# Recognition of ATP synthase subunit E by a helical minibinder

A glycine marks the end of a helix in the binding site of F0F1 ATP synthase subunit E from Sphingomonadales. With no side chain to shield it, its backbone lies open to an approaching partner, here a minibinder of 74 residues.

Target sequence: MSGKEQKIGEIIVEHSAKEGPLLPILHDVQAEFGCVDAEAEMLIAAGLNLSRADIHGVVSFYHDFHQQADPRPEVQICRAEACKARGVEALIPAAEAAAGDRVKLSTVYCLGLCSVGPAARLGNDMHARLTAEGLTKVIENAR

Starting binder sequence: HNFNVKELKEEEYKEFIEYAYETMKSGDYKESYRLMSELMSDPELRRSVYKKAMGSGNKKLALNYIMIAYHFNQ

Structure prediction before any mutation:
């Protein structure tokens, strides 16, 4: 039994008696391993007496969950309507060029910064009022 | 071990789960398959074993059940 299998099993057991245990389990698995992959889905299905398809449907529906580990640093860019109105879409080509294959760019829809958009997040760092230069610098500083 | 898997008594659930886990871990695939195929062919029995494993407060028993159920479905 691998260390990953054991840890996921422990996470399942910790939540299994709770009402609505699936989302807490998925969140903890992703926090621990960076993703919810097929192995995790099968273990959770066994522990909750659900099908893997039931688990996969939830994992694939919510933007918060990733199905593959990705070691690249991640920059999340807010593309909600308020940020689009402030011009975030015009920043995307430069952001993609700055990221290349090194930095993962992700879309989010609520950082709580819509009044001061365009906004982005790198780890726990929030960046607001972004220009193309500002966003490029955030991406270049991602490690 | 001589379990009547279709009519497990309350006191037998822990021993059954532990034995099934040990046959799986030791690579006794014929015995592991025999035990698990009987369990998986009866939805009410499967639900009863699941409830005992996951609802007992015994974390090791719950982990052992999760592992045998996971490996049977691979």
């Amino acid at each position: 039994m691998s260390g990953k299998e054991q840890k996921i099993g422990e996470i399942i057991v910790e939540h299994s008696a709770k009402e609505g245990p699936l989302l807490p389990i998925l969140h903890d698995v992703q926090a621990e391993f960076g993703c919810v992959d097929a192995e995790a889905e099968m273990l959770i299905a066994a522990g909750l007496n659900l099908s893997r398809a039931d688990i996969h449907g939830v994992v694939s529906f919510y933007h918060d969950f990733h199905q593959q580990a990705d070691p690249r640093p991640e920059v999340q860019i807010c593309r909600a309507e308020a940020c689009k109105a402030r011009g975030v879409e015009a920043l995307i080509p430069a952001a993609e060029a700055a990221a290349g294959d090194r930095v993962k760019l992700s879309t989010v829809y609520c950082l709580g910064l819509c009044s001061v958009g365009p906004a982005a997040r790198l780890g726990n760092d929030m960046h607001a009022r972004l220009t193309a230069e500002g966003l490029t610098k955030v991406i270049e500083n991602a490690r | 071990h001589n379990f009547n898997v279709k009519e497990l008594k309350e006191e037998e659930y822990k021993e059954f789960i532990e034995y099934a886990y040990e046959t799986m871990k030791s690579g006794d695939y014929k015995e592991s398959y025999r035990l698990m195929s009987e369990l998986m062919s009866d939805p009410e029995l499967r639900r009863s074993v699941y409830k005992k494993a996951m609802g007992s407060g015994n974390k090791k028993l719950a982990l052992n059940y999760i592992m045998i159920a996971y490996h049977f479905n691979q």

At the outset, Tyr50 in binder helix 3 hydrogen-bonds to this glycine, Gly47. Binder helix 4 supplies the rest of the interface, laying Lys59, Ala62, Leu63, Ile66, Met67 and Tyr70 across a largely helical surface. All structures and outcomes here are computed predictions, and experiments might show otherwise.

## 1. Arg46 to His and Tyr50 to Gln

For the mutant combining Arg46 to His and Tyr50 to Gln, the predicted strength of binding grows. Both positions lie in binder helix 3. Gln50 keeps the hydrogen bond to target Gly47 and the contact with Asn49, but gives up Leu48. His46 grazes target Asn49, where the arginine had no lasting partner. Neither mutation can be credited alone, and both are carried forward.

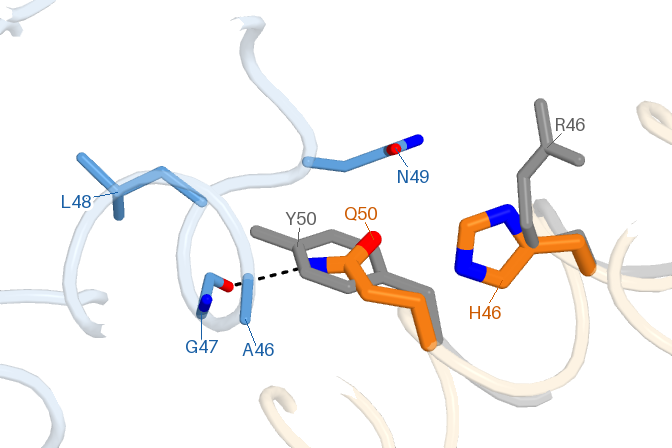
Arg46 to His and Tyr50 to Gln beside target Gly47, Leu48 and Asn49, with old side chains gray, new ones orange and target residues blue. Dashes in these pictures mark polar contacts in a single prediction; a bond that most other predictions lack is treated as absent in the text.

## 2. Tyr70 to Trp

The predicted effect of Tyr70 to Trp is that binding gets much weaker than in the best design so far. The tyrosine, in helix 4, rests against target Glu39, Met42 and Leu43, whereas the mutant cannot be placed reliably. The larger indole may not fit this patch, and Tyr70 stays.

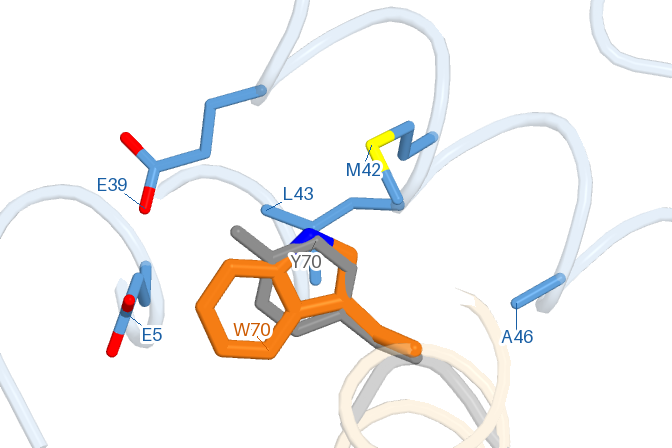
Tyr70 to Trp near target Glu39, Met42 and Leu43.

## 3. Ala69 to Leu

For the Ala69 to Leu mutant, binding to the target is expected to deteriorate. On helix 4, the alanine only brushes target Ala46. Leucine presses against it, and binder Gln50 gains a hydrogen bond to that residue's backbone. These added contacts do not explain the decline, and the alanine is kept.

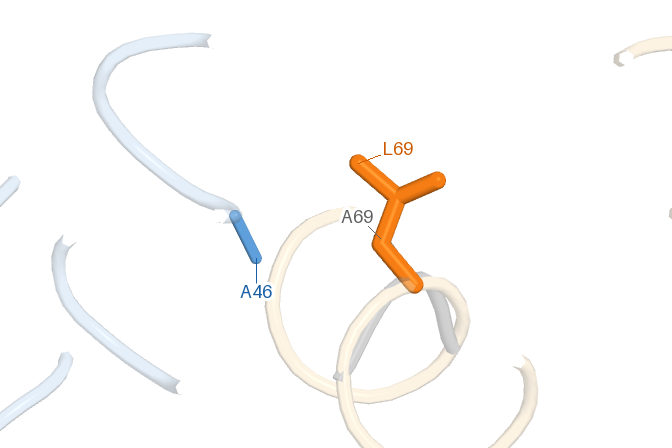
Ala69 to Leu opposite target Ala46.

## 4. Tyr21 to Phe and Tyr70 to Ile

Here Tyr21 to Phe and Tyr70 to Ile are examined together. Modelled binding is diminished. In helix 1, either ring touches target Met1, but Ile70 trades the tyrosine's partners for target Ala46 and Gly47. Binder Gln50 loses its hold on target Gly47 and Asn49, while contacts form elsewhere with target Met1, Gln6 and Gly9. This suggests a shifted binder, and neither mutation is retained.

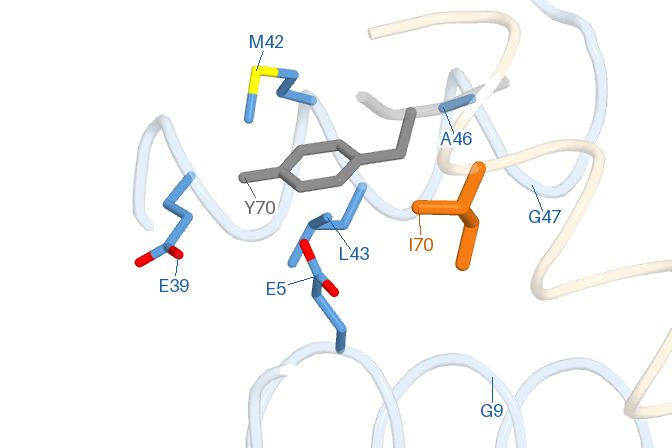
Tyr70 to Ile among target Glu39, Met42, Leu43, Ala46 and Gly47.

## 5. Asn73 to Glu

The computed grip of the Asn73 to Glu mutant neither tightens nor loosens appreciably. Near the end of helix 4, the asparagine just reaches target Met42, and glutamate finds no stable partner. Apparently little is lost or gained, and the mutation is set aside.

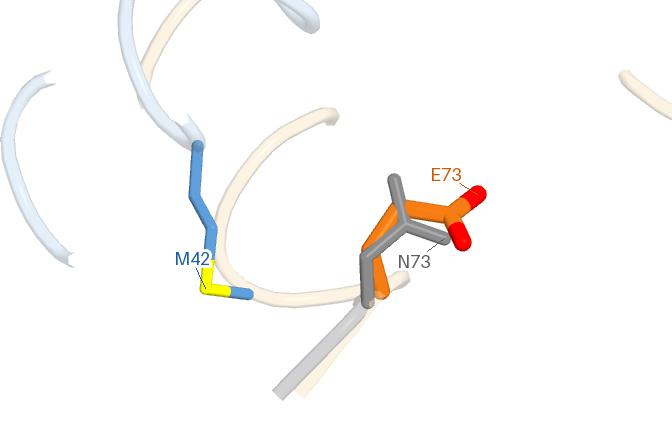
Asn73 to Glu near target Met42.

## 6. Ala62 to Ile

With Ala62 to Ile, the expected strength of binding shrinks. Either side chain meets target Val13 from helix 4. Binder Met54 gains a backbone hydrogen bond to target Ser16, but binder Ile66 parts from target Gly47. The branched side chain may crowd a close approach, so Ala62 remains.

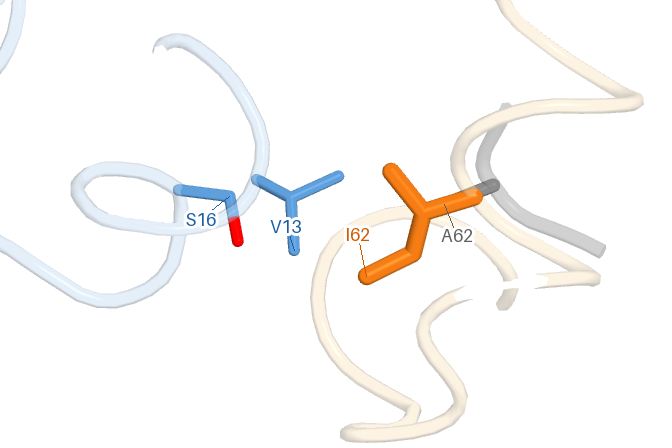
Ala62 to Ile beside target Val13 and Ser16.

## 7. Tyr70 to Leu

Tyr70 to Leu is predicted to make binding much weaker. Where the tyrosine lay against target Glu39, Met42 and Leu43, leucine yields no trustworthy arrangement of the complex. Hydrophobicity alone seems insufficient here, and the ring's shape or its hydroxyl may matter. The tyrosine is kept.

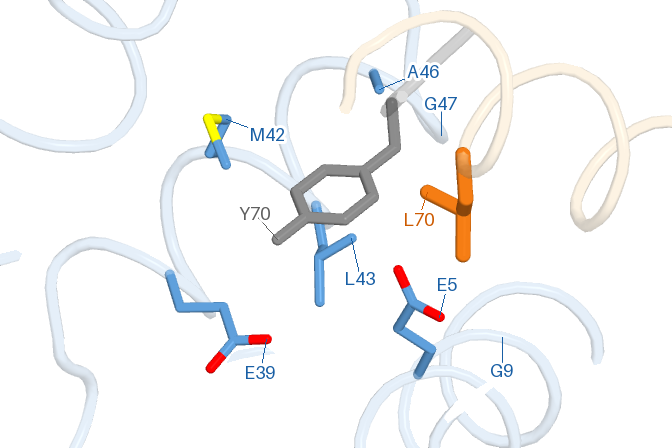
Tyr70 to Leu with target Glu39, Met42, Leu43 and Ala46.

## 8. Gln50 to Leu

For the Gln50 to Leu mutant, modelled binding deteriorates sharply. Glutamine hydrogen-bonds to the backbone of target Gly47 and leans on Asn49, while the mutant's position on the target is uncertain. Unlike glutamine and the original tyrosine, leucine has no side-chain hydrogen-bond donor, a plausible reason for the loss. Gln50 stays.

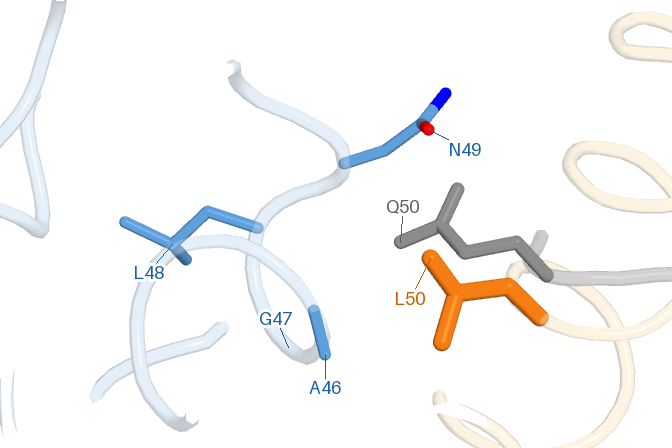
Gln50 to Leu facing target Gly47, Leu48 and Asn49.

## 9. Tyr21 to Asp and Tyr70 to Leu

Here Tyr21 to Asp is paired with Tyr70 to Leu. Predicted binding is greatly diminished. Binder Tyr21 had covered target Met1, and Tyr70 the patch around target Met42, but no dependable complex now emerges. Leu70 is very damaging by itself, so the cost of the aspartate is unknown. Both are discarded.

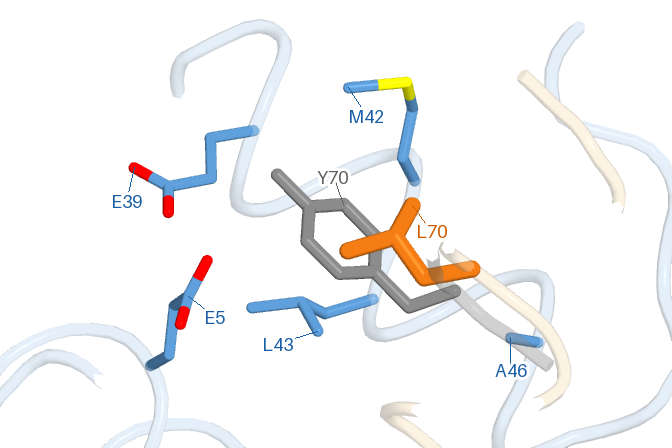
Tyr70 to Leu near target Glu5, Glu39, Met42 and Leu43.

## 10. Ile66 to Tyr

The modelled grip of the Ile66 to Tyr mutant loosens drastically. From the middle of helix 4, isoleucine touches target Ile12 and Gly47, spanning two helices. The mutant has no reliable placement, perhaps because a long, polar-tipped ring cannot occupy that space. Ile66 is retained.

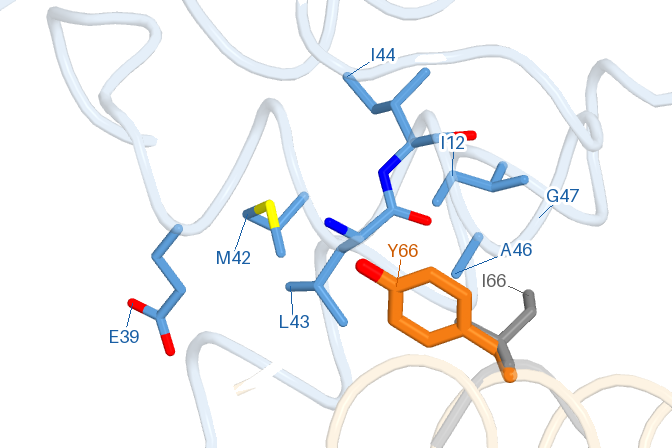
Ile66 to Tyr, laid onto the earlier design's pose, near target Ile12, Leu43 and Gly47.

## 11. Asn73 to Arg

For the Asn73 to Arg mutant, the computed strength of binding grows. Where asparagine skimmed target Met42, arginine lies along target Ala45 and Ala46 and hydrogen-bonds to the target backbone at Ala45 and Leu50. Its long reach and donor groups probably suit carbonyls near the helix end, as glutamate could not.

Elsewhere, binder Met54 settles against target Val13 and Ser16, forming a backbone hydrogen bond with the latter. Binder Lys59 leaves target Val13, and binder Ile66 leaves target Gly47. Arg73 joins the best design so far.

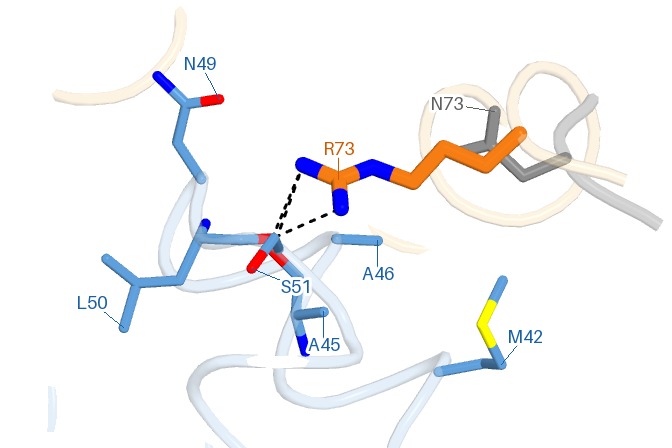
Asn73 to Arg beside target Met42, Ala45, Ala46 and Leu50.

## 12. Glu10 to Pro and Met54 to Tyr

The expected effect of the binder mutations Glu10 to Pro and Met54 to Tyr is that binding stays about the same. Position 10, in helix 1, has no persistent target contact in either form. In helix 3, Tyr54 still covers target Val13 and Ser16, but hydrogen-bonds to the Gly47 backbone instead of Ser16. Binder Gln50 loses target Asn49. These changes may offset each other, and neither mutation is adopted.

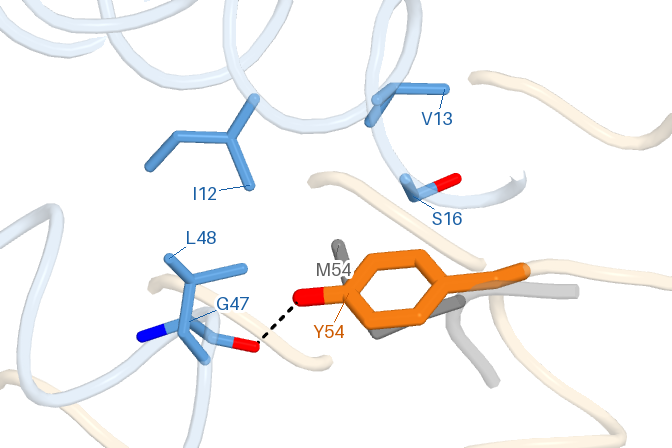
Met54 to Tyr among target Val13, Ser16 and Gly47.

## 13. Ala62 to Tyr

With Ala62 to Tyr, predicted binding deteriorates severely. The ring keeps alanine's contact with target Val13, adds Ser16 and hydrogen-bonds to the Gly47 backbone. Other helix 4 residues gain contacts too. However, binder Met54 loses target Val13 and its bond to Ser16, and binder Gln50 loses target Asn49. As with isoleucine, bulk here seems to disturb the neighbors. Ala62 stays.

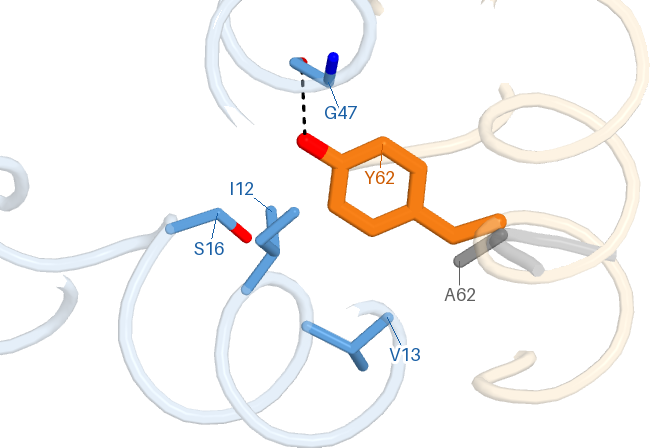
Ala62 to Tyr with target Ile12, Val13, Ser16 and Gly47.

## 14. Met54 to Gln and Tyr70 to Asp

Here Met54 to Gln and Tyr70 to Asp are examined. Expected binding is greatly diminished. The methionine had engaged target Val13 and Ser16, and the tyrosine target Met42 and Leu43, but the mutant cannot be positioned with confidence. Both mutations bring more polar groups to largely nonpolar partners, so either could contribute. Neither is kept.

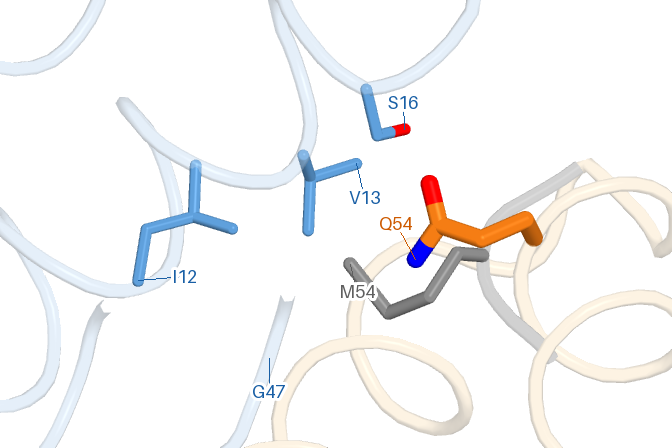
Met54 to Gln, laid onto the earlier design's pose, near target Val13, Ser16 and Gly47.

## 15. Met67 to Phe

The predicted grip of the Met67 to Phe mutant tightens. In the best design so far, this helix 4 methionine touches target Met1 and Glu5. Phenylalanine keeps both and reaches Leu43, while binder Leu63 regains target Val13. A rigid ring may fill the space between the target's N-terminus and Leu43 better than a flexible chain. Phe67 is carried forward.

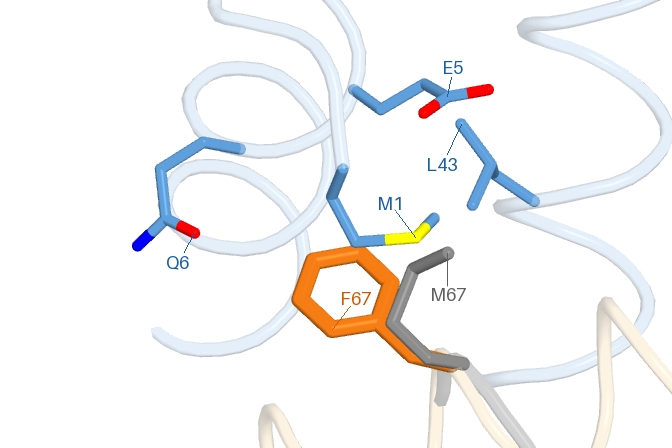
Met67 to Phe beside target Met1, Glu5 and Leu43.

## 16. Leu63 to Lys

Leu63 to Lys is predicted to make binding weaker. From helix 4, leucine covers target Gly9, Glu10 and Val13. Lysine gives up Val13 but forms a salt bridge with target Glu10 and a hydrogen bond to Gln6. Meanwhile, binder Lys59 switches its salt bridge from target Glu10 to Glu14. The new polar pairings apparently fail to repay the lost nonpolar packing, and Leu63 remains.

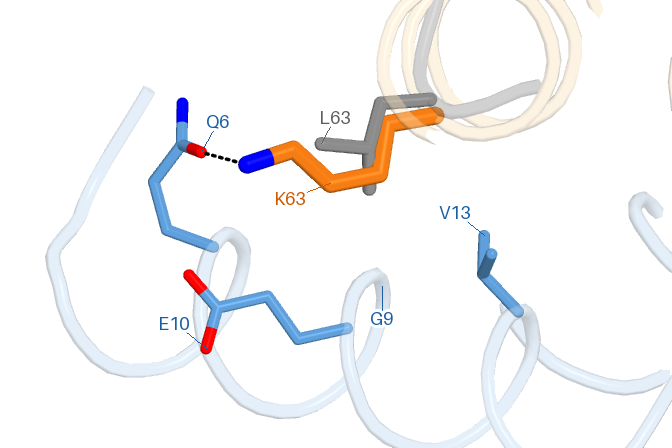
Leu63 to Lys opposite target Gln6, Gly9, Glu10 and Val13.

## 17. Met54 to Gln

For the mutant with Met54 to Gln alone, modelled binding deteriorates steeply. Glutamine abandons target Val13 and Ser16 for a hydrogen bond to the Gly47 backbone, and binder Gln50, Lys59 and Arg73 also lose contacts. The earlier Tyr54 mutant bonded to Gly47 too, yet held its ground while covering Val13 and Ser16, which suggests that this packing is what matters. Met54 is kept.

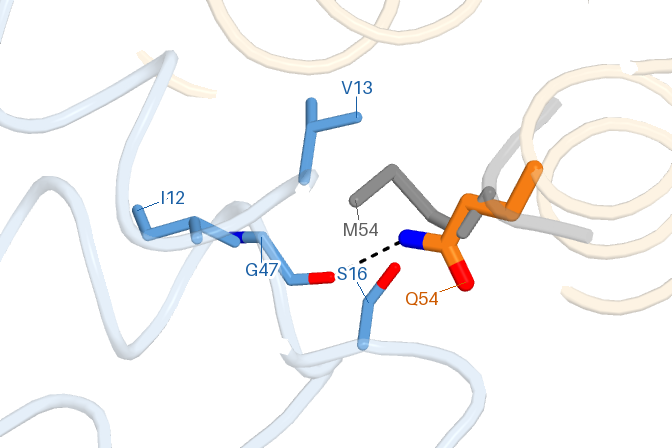
Met54 to Gln among target Ile12, Val13, Ser16 and Gly47.

## 18. Tyr65 to Phe

Here Tyr65 to Phe is examined, and computed binding is diminished by it. This helix 4 tyrosine lightly touches target Ala46 and Gly47. Without the hydroxyl, only the faint Ala46 contact survives. So small a difference does not readily explain the result, and the tyrosine stays.

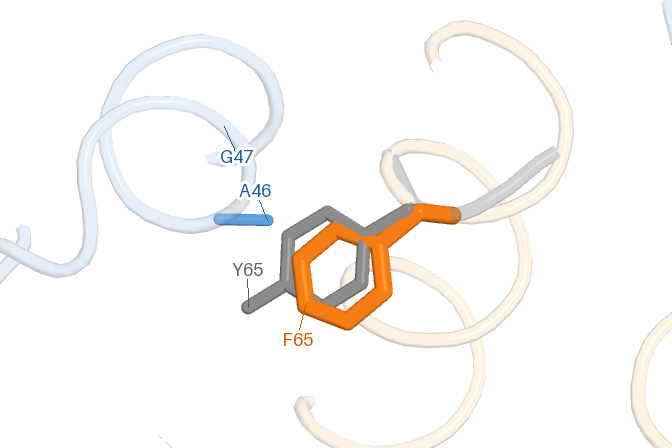
Tyr65 to Phe near target Ala46 and Gly47.

## What the target asks of a binder

The best design overall carries Arg46 to His, Tyr50 to Gln, Met67 to Phe and Asn73 to Arg. Its predicted binding is far better than that of the starting design, and its interface is modelled with confidence.

Final binder sequence: HNFNVKELKEEEYKEFIEYAYETMKSGDYKESYRLMSELMSDPELHRSVQKKAMGSGNKKLALNYIFIAYHFRQ

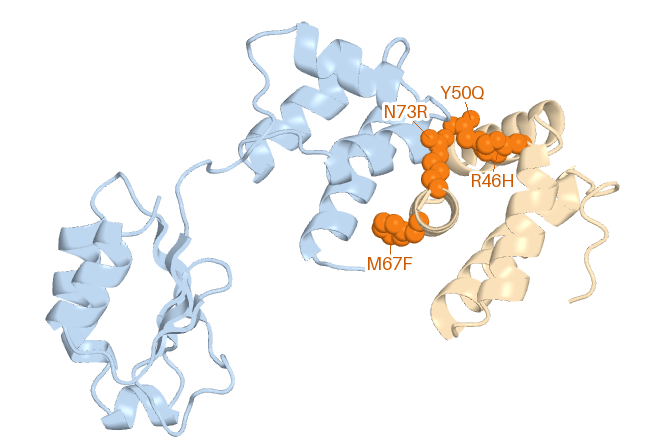
The whole final complex, with the target pale blue, the binder pale orange and side chains that differ from the start as orange spheres.

The predictions favor a largely nonpolar face on binder helix 4: Leu63 over target Gly9, Glu10 and Val13, Ile66 against target Ile12, and the rings of Phe67 and Tyr70 around target Met1 and Leu43. From helix 3, they favor a side chain at position 54, such as methionine, that can cover target Val13 and Ser16.

Around this core, they favor hydrogen-bond donors that reach the target's backbone, with binder Gln50 meeting target Gly47 and binder Arg73 meeting target Ala45 and Leu50. Binder positions 62 and 69 fare best as alanine, and position 65 with its hydroxyl intact.

They disfavor replacing Tyr70 with a larger ring or an aliphatic chain, and likewise tyrosine at binder position 66, leucine at 50, glutamine at 54 and lysine at 63. An added contact is no assurance of better predicted binding, especially when neighboring residues lose theirs.